# A nanobody against a halobacterial heavy-metal-associated domain

A glutamate juts from a helix of the target, a heavy-metal-associated domain-containing protein from Halobacteria, and the starting nanobody's CDR2 and CDR3 loops meet around it. Nothing here is measured: the structures and every effect on binding come from a model that predicts structure.

Target sequence: MERQTITVEDMNCTGCEQTVTKALTNIEGVRRADADHETDEVEVVVSDDTDEETLATAIYDAGFDLPA

Starting nanobody: QVQLVESGGGSVQAGGSLRLSCAASGQTSSIYWVGWFRQAPGKEREGVAALSWRYRITYYADSVKGRFTVSLDNAKNTVYLQMNSLKPEDTALYYCAAKRSSSLNVSSPEKYDYWGQGTQVTVSA

Modelled complex:
């Protein structure tokens, strides 16, 4: 299990935090997700067999962006 | 084949800053992650920081979070480690490494396929 930090653009409220957190924790390999709209950061605790594409896809599908 | 060349190591007093560079060449399109590792005498090599090439997702060891920043200059295929507020316990040989897998286990040295030769960082009290 590793802790990763993801910058998620356009989170602007606690409702956005809940949406991102729910999208990420629905992933089988994600144990925890903690979003903070004031810093634009999400910390996740993920399993070894999760990959970055899975995280990115969940964030895009929830309606948010990652930095270019 | 990927070659990695570190630079920027040196000696500084505690509280100082250094910026390490890791220039990548060769088949850089195969890189998913670049990680920074360090090894002090008598200790095992440990993961310090890592950065996803495509999504810029980051990892930091707890001992360096808030003090170190990893970044990428995509035009130069170069990853940087900005080290601020340096402490004597940061003294180590620092390596960059490249990982050809997209998996999120980025702190484990055995998951990395290519390694630089290392650059020494020494922090005096």
């Amino acid at each position: 299990m590793e802790r990763q930090t993801i910058t998620v653009e356009d989170m602007n409220c606690t409702g956005c935090e809940q949406t991102v957190t729910k999208a990420l924790t629905n992933i089988e390999g994600v144990r925890r997700a903690d979003a903070d709209h004031e810093t634009d950061e999400v910390e996740v605790v993920v399993s070894d067999d999760t990959d970055e594409e899975t995280l990115a896809t969940a964030i895009y599908d929830a309606g948010f962006d990652l930095p270019a | 084949q990927v070659q990695l060349v570190e630079s920027g190591g040196g000696s500084v007093q505690a509280g100082g800053s250094l910026r390490l560079s890791c220039a990548a060449s060769g088949q850089t399109s195969s890189i998913y992650w670049v990680g920074w590792f360090r090894q002090a005498p008598g200790k095992e090599r440990e993961g310090v920081a890592a950065l996803s090439w495509r999504y810029r997702i980051t990892y930091y060891a707890d001992s360096v979070k808030g003090r170190f920043t990893v970044s990428l200059d995509n035009a130069k295929n170069t990853v940087y480690l900005q080290m601020n507020s340096l402490k004597p316990e940061d003294t180590a040989l620092y390596y960059c490494a490249a990982k050809r897998s997209s998996s999120l286990n980025v702190s484990s040295p055995e998951k990395y396929d290519y390694w630089g030769q290392g650059t020494q960082v020494t922090v005096s009290a």

That glutamate is the target's Glu52, and its acidic neighbours include Glu2, Asp48, Asp51 and Glu53. Numbering is sequential along each chain, with no antibody scheme. Each trial makes one mutation in the running best and is compared with it.

## 1. S102Y

Q: What happens when Ser102, in the binder's CDR3, becomes tyrosine?

A: S102Y is predicted to weaken binding greatly and is dropped. Serine lies against the target's Glu52, with a hydrogen bond between their backbones. With tyrosine the model cannot place the nanobody reliably, perhaps because so close an approach leaves no room for a ring.

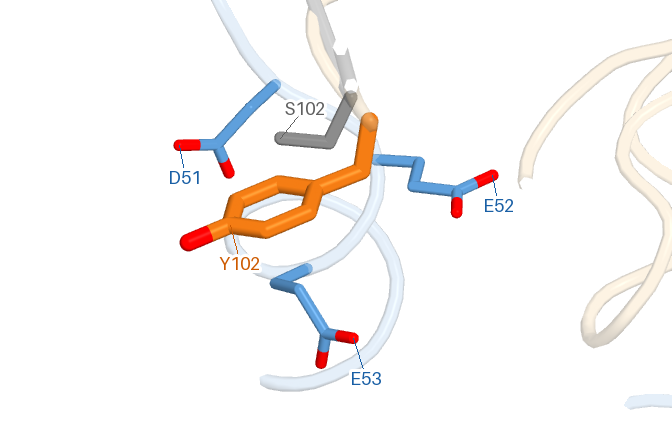
S102Y near the target's Asp51, Glu52 and Glu53, with the old side chain gray, the new one orange and target residues blue. Only one of the repeated predictions is pictured each time, with dashes for its possible hydrogen bonds; the discussion ignores those that don't recur across predictions.

## 2. R56I

Q: How does isoleucine fare in place of Arg56, in the binder's CDR2?

A: Predicted binding weakens with R56I, so arginine stays. Arginine rests on the target's Pro67 and Ala68. Isoleucine keeps Pro67, leaves Ala68 and gains packing and a backbone bond with the target's Thr7. Elsewhere, binder Arg54 loses its salt bridge to target Glu53, and binder Lys65 nears the like-charged target Arg3. These electrostatic costs may outweigh the gains.

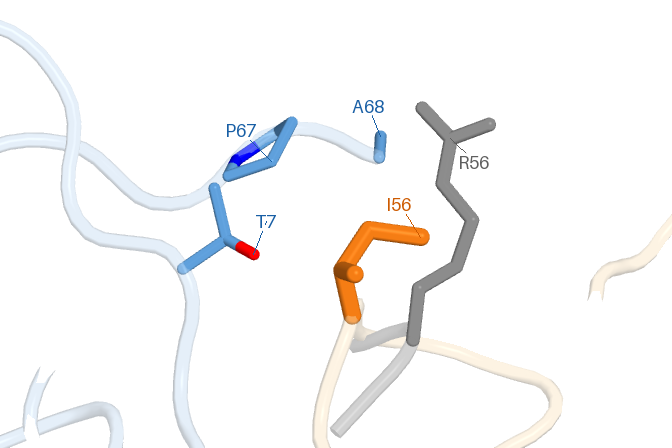
R56I with the target's Thr7, Pro67 and Ala68.

## 3. R54K

Q: What if the binder's Arg54, also in CDR2, becomes lysine?

A: R54K leaves predicted binding about the same and is not kept. Both side chains form a salt bridge with the target's Glu53, so either positive group seems to serve.

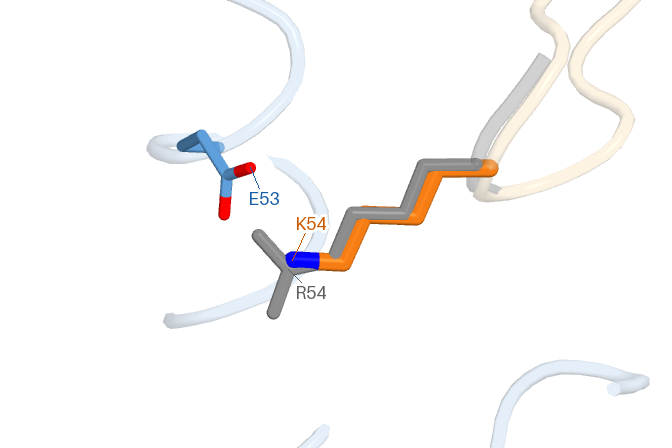
R54K beside the target's Glu53.

## 4. Y55E

Q: What does glutamate do in place of the binder's CDR2 residue Tyr55?

A: Y55E is predicted to weaken binding sharply and is discarded. Tyrosine lies across the target's Glu52, Glu53, Ala56 and Leu66 and hydrogen-bonds to Glu53. The mutant has no dependable docked position. Losing the ring and bringing a negative charge beside two glutamates could both contribute.

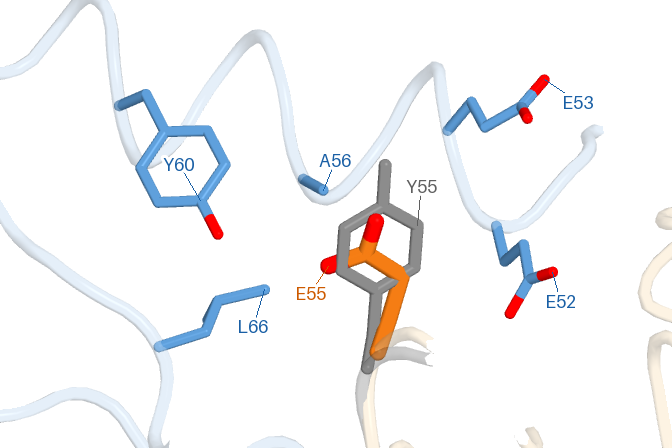
Y55E with the target's Glu52, Glu53, Ala56 and Leu66.

## 5. V106T

Q: What follows when the binder's Val106, in CDR3, becomes threonine?

A: V106T is predicted to strengthen binding and becomes the running best. Valine bonds to the target's Glu2 only through its backbone. Threonine keeps that bond and adds side-chain hydrogen bonds to the target's Glu2 and Gln4. The two residues are similar in shape, so the hydroxyl facing this polar strand probably explains the gain.

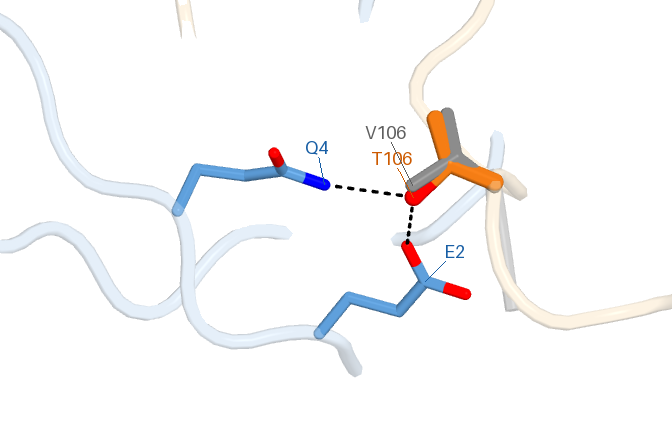
V106T beside the target's Glu2 and Gln4.

## 6. Y55F

Q: What happens if the binder's Tyr55 gives up its hydroxyl?

A: Y55F makes little difference to predicted binding, and tyrosine stays. Phenylalanine loses the hydrogen bond to the target's Glu53 but covers the same patch, from Glu52 and Glu53 to Ala56 and Leu66. That bond appears dispensable.

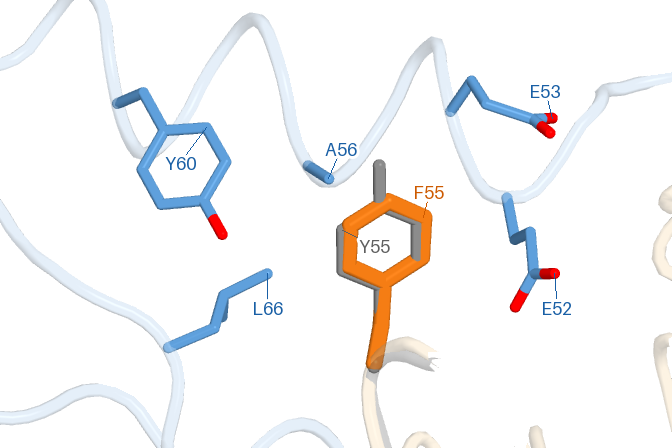
Y55F with the target's Glu52, Glu53, Ala56 and Leu66.

## 7. S107W

Q: How does tryptophan fare at the binder's Ser107, in CDR3?

A: A large weakening of binding is predicted for S107W, which is set aside. Serine hydrogen-bonds to the target's Glu2 through both backbone and side chain. Tryptophan yields no trustworthy complex to inspect, but a rigid, mostly nonpolar ring may be a poor partner for that carboxylate.

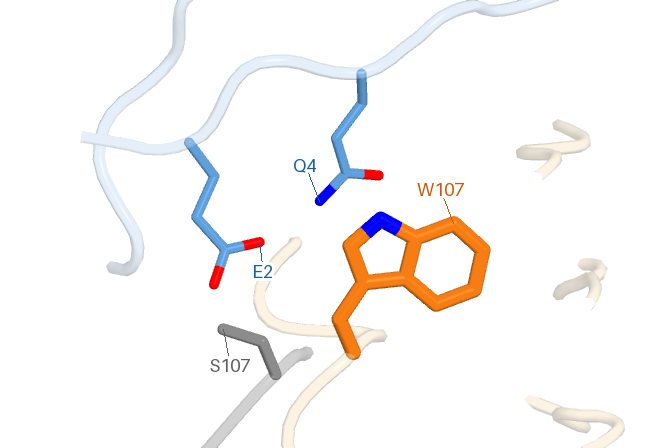
S107W near the target's Glu2 and Gln4.

## 8. Y55A

Q: What if the binder's Tyr55 is trimmed to alanine?

A: Y55A is predicted to weaken binding severely and is not carried forward. The packing on the target's helix and Leu66 gives way to an uncertain placement of the whole nanobody. Alanine adds no charge, and phenylalanine is tolerated, so the missing ring is the likely cause.

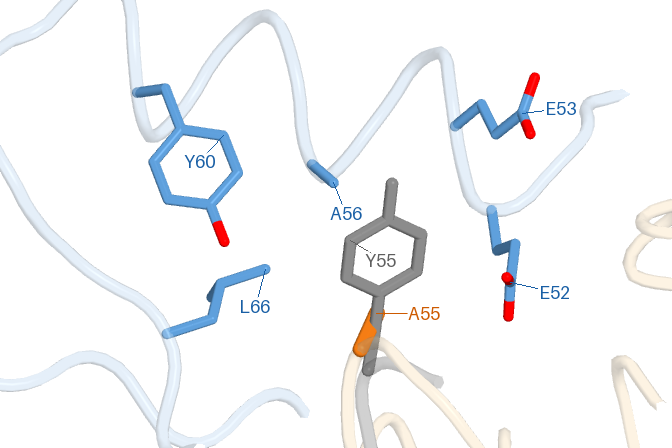
Y55A with the target's Glu52, Glu53, Ala56 and Leu66.

## 9. S102G

Q: What does glycine do in place of the binder's Ser102?

A: Predicted binding strengthens with S102G, which joins V106T in the running best. Serine by now hydrogen-bonds to the target's Asp51 as well as touching Glu52. Glycine gives up both contacts and keeps only the backbone bond with Glu52. The contacts alone do not explain the gain, though glycine may let the loop settle with less strain.

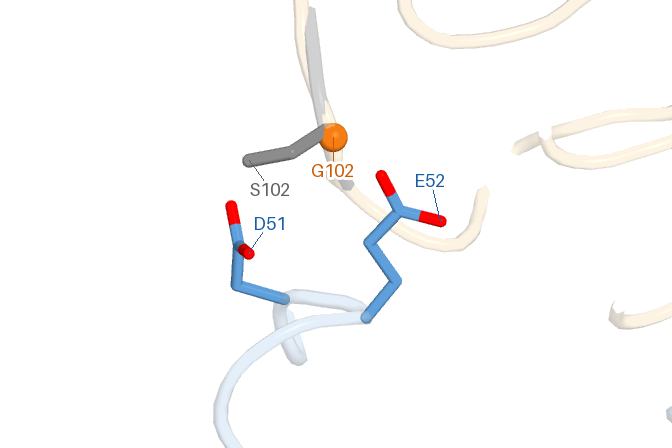
S102G beside the target's Asp51 and Glu52.

## 10. T106Y

Q: What happens when the binder's Thr106 becomes tyrosine?

A: T106Y is predicted to weaken binding greatly, so threonine remains. Threonine bonds to the target's Glu2 and Gln4, whereas tyrosine leaves the model unsure how the proteins meet. Both have a hydroxyl, but tyrosine's sits beyond a bulky ring that probably does not fit here.

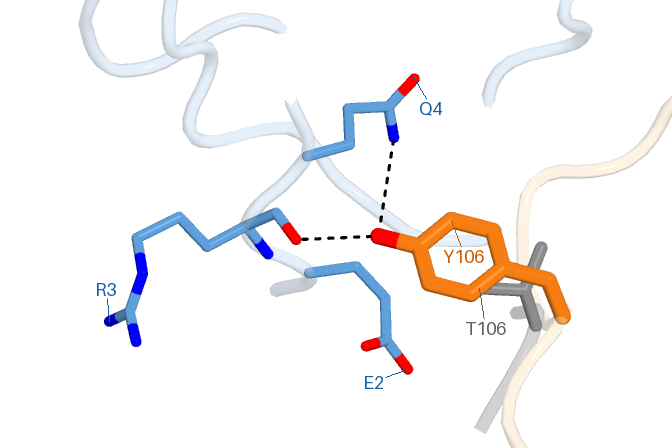
T106Y near the target's Glu2, Arg3 and Gln4.

## 11. L104M

Q: How does methionine compare with Leu104, in the binder's CDR3?

A: Predicted binding is essentially unchanged by L104M, and leucine stays. Both pack against the target's Gln4, Val46, Thr50, Glu52 and Leu55, and both make backbone bonds with its Asp48 and Thr50. Methionine adds a backbone bond to Gln4, to no evident benefit.

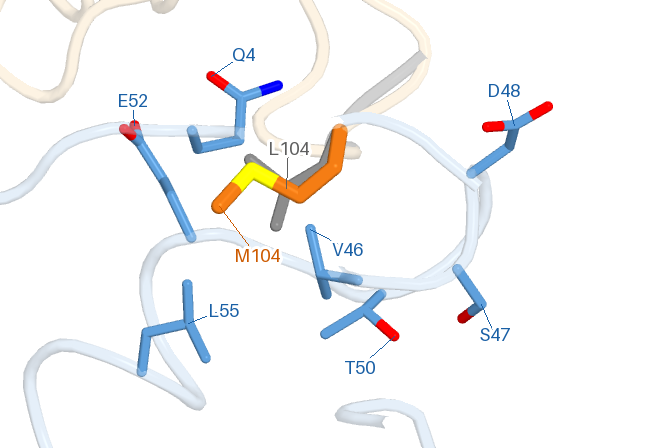
L104M among the target's Gln4, Val46, Thr50, Glu52 and Leu55.

## 12. T106N

Q: What if the binder's Thr106 becomes asparagine?

A: T106N neither strengthens nor weakens predicted binding appreciably and is not adopted. Asparagine keeps the backbone bond to the target's Glu2 and the hydrogen bond to Gln4, but loses the side-chain bond to Glu2, which binder Tyr59 now touches. A compact polar residue seems sufficient.

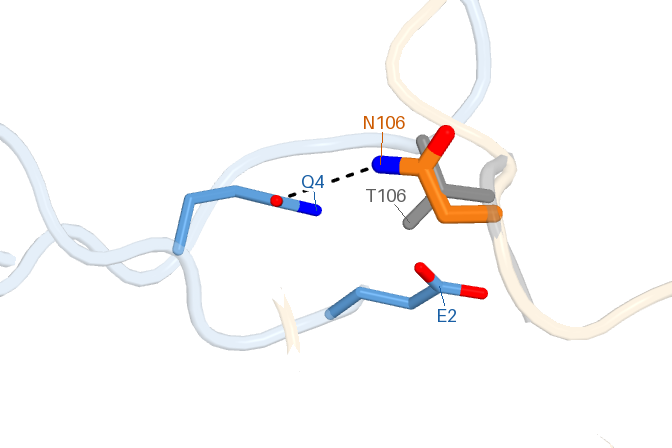
T106N beside the target's Glu2 and Gln4.

## 13. G102N

Q: What follows when the binder's Gly102 becomes asparagine?

A: G102N is predicted to weaken binding substantially, and glycine is retained. Asparagine keeps the backbone bond with the target's Glu52 and adds packing on Asp51 and Glu52. However, the binder's Leu104 and Asn105 lose their backbone bonds with target Asp48. Added bulk seems to displace the loop, consistent with glycine leading serine and tyrosine faring badly.

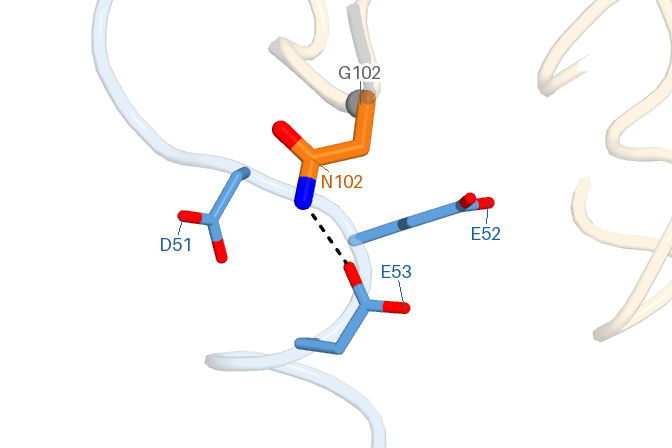
G102N near the target's Asp51, Glu52 and Glu53.

## 14. Y55F

Q: What does phenylalanine do at the binder's Tyr55 now that Gly102 is present?

A: Y55F again leaves predicted binding about level and is not kept. In this background tyrosine has no hydrogen bond to the target's Glu53 to lose, and both rings cover its Glu52, Glu53, Ala56 and Leu66.

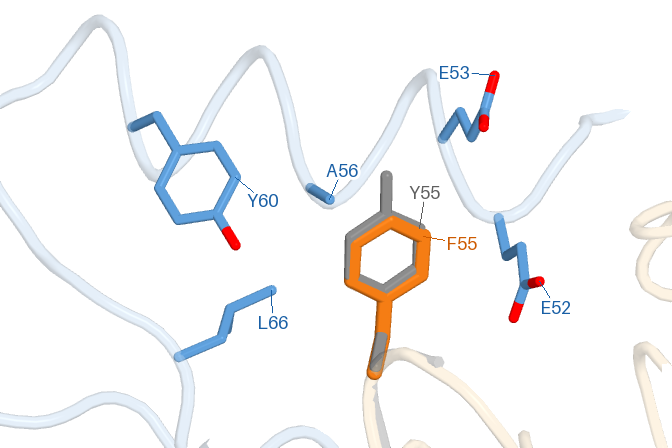
Y55F with the target's Glu52, Glu53, Ala56 and Leu66.

## 15. L104S

Q: How does serine fare in place of the binder's Leu104?

A: L104S is predicted to strengthen binding and enters the running best. Of leucine's packing, serine keeps only the target's Val46. It preserves the backbone bonds with target Asp48 and Thr50, and its hydroxyl bonds to Gln4 and the Thr50 backbone. The binder's Trp33 and Ile57 now reach Gln4, although its Thr106 loses the bond to that residue and its Asn105 the backbone bond with Asp48. Polar bonding here apparently outweighs the hydrophobic bulk of leucine or methionine.

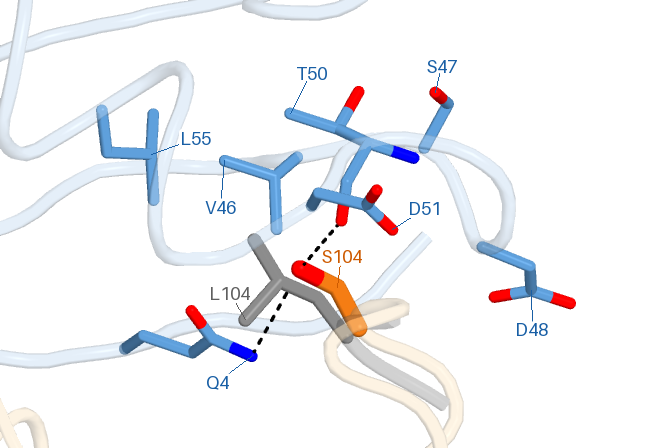
L104S among the target's Gln4, Val46, Asp48 and Thr50.

## 16. S103P

Q: What happens when the binder's Ser103, in CDR3, becomes proline?

A: Predicted binding weakens steeply with S103P, so serine stays. Serine's backbone bonds to the target's Asp51, while proline only rests against Asp49. Binder Gly102 also loses its bond with target Glu52, and binder Ser104 its side-chain bond to target Gln4. Proline lacks an amide hydrogen and restricts the backbone, which probably distorts the loop. New CDR2 bonds to target Glu53 do not compensate.

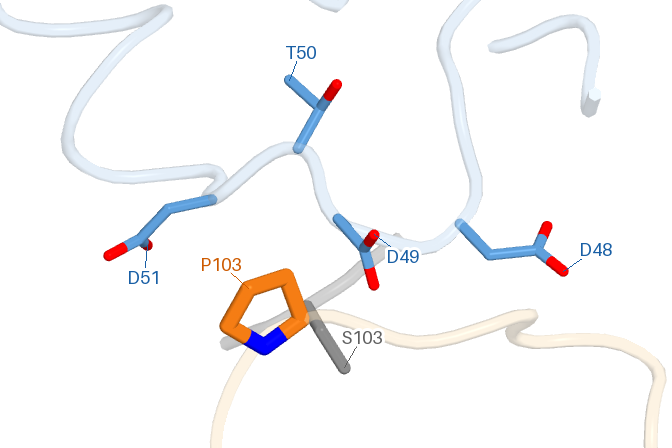
S103P near the target's Asp49, Thr50 and Asp51.

## 17. Y55H

Q: What if histidine replaces the binder's Tyr55?

A: Y55H has little effect on predicted binding, and tyrosine is retained. Histidine no longer covers the target's Glu52, but still packs on Glu53, Ala56 and Leu66 and adds a hydrogen bond to Glu53. Gains and losses elsewhere seem to balance. All the aromatic rings tried here serve about equally.

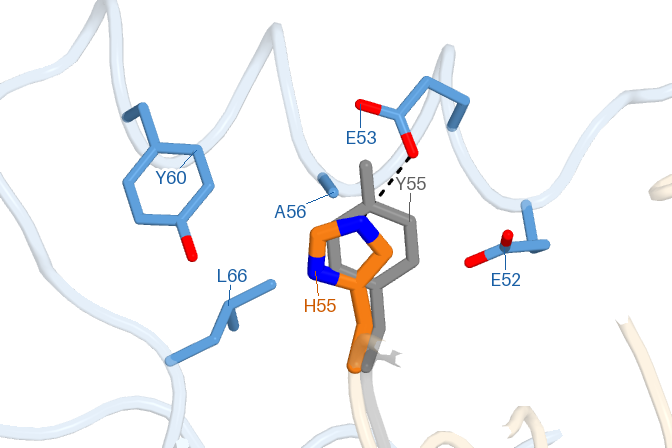
Y55H with the target's Glu52, Glu53, Ala56 and Leu66.

## 18. S107R

Q: What does arginine do in place of the binder's Ser107?

A: S107R is predicted to strengthen binding and becomes the running best. Arginine keeps the backbone bond to the target's Glu2 and trades serine's side-chain hydrogen bond for salt bridges with Glu2 and Asp48. Binder Asn105 also regains its backbone bond with Asp48. Size alone is therefore unlikely to be tryptophan's problem, since a long, flexible, positive side chain suits this acidic spot.

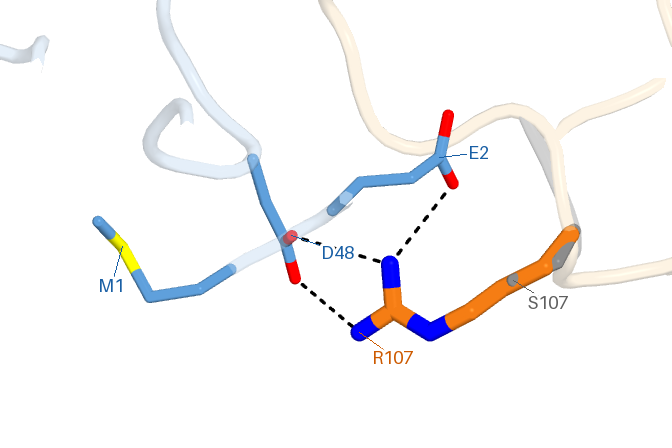
S107R with the target's Glu2 and Asp48.

## What this target wants

The best design overall carries S102G, L104S, T106 from V106T, and S107R. It has a confidently modelled interface and is predicted to bind far more strongly than the starting nanobody.

Final nanobody: QVQLVESGGGSVQAGGSLRLSCAASGQTSSIYWVGWFRQAPGKEREGVAALSWRYRITYYADSVKGRFTVSLDNAKNTVYLQMNSLKPEDTALYYCAAKRSGSSNTRSPEKYDYWGQGTQVTVSA

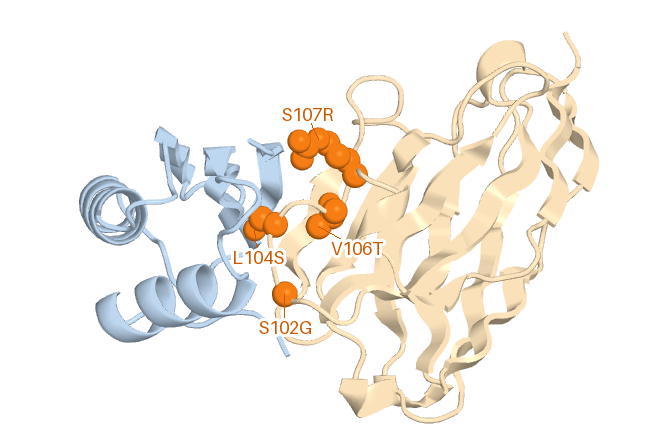
The whole final complex, with the target pale blue, the binder pale orange and the side chains that differ from the start as orange spheres.

The predictions favor a CDR3 whose backbone lies close along the target, bonding to its Glu2, Gln4, Asp48, Thr50 and Glu52. They favor glycine at binder position 102, serine at 104, a compact polar threonine or asparagine at 106, and arginine at 107 to bridge the target's Glu2 and Asp48.

In CDR2 they favor an aromatic ring at 55, over the target's helix and Leu66, and arginine over isoleucine at 56, while either arginine or lysine serves at 54. Contacts that no trial tests directly complete the interface: binder Trp33 and Ile57 pack on target Gln4 and Glu52, binder Thr58 pairs backbones with target Thr5, and binder Lys65 forms a salt bridge with target Glu43.

The predictions argue against anything larger than serine at binder position 102, proline at 103, large aromatic rings at 106 or 107, and alanine or glutamate in place of the ring at 55.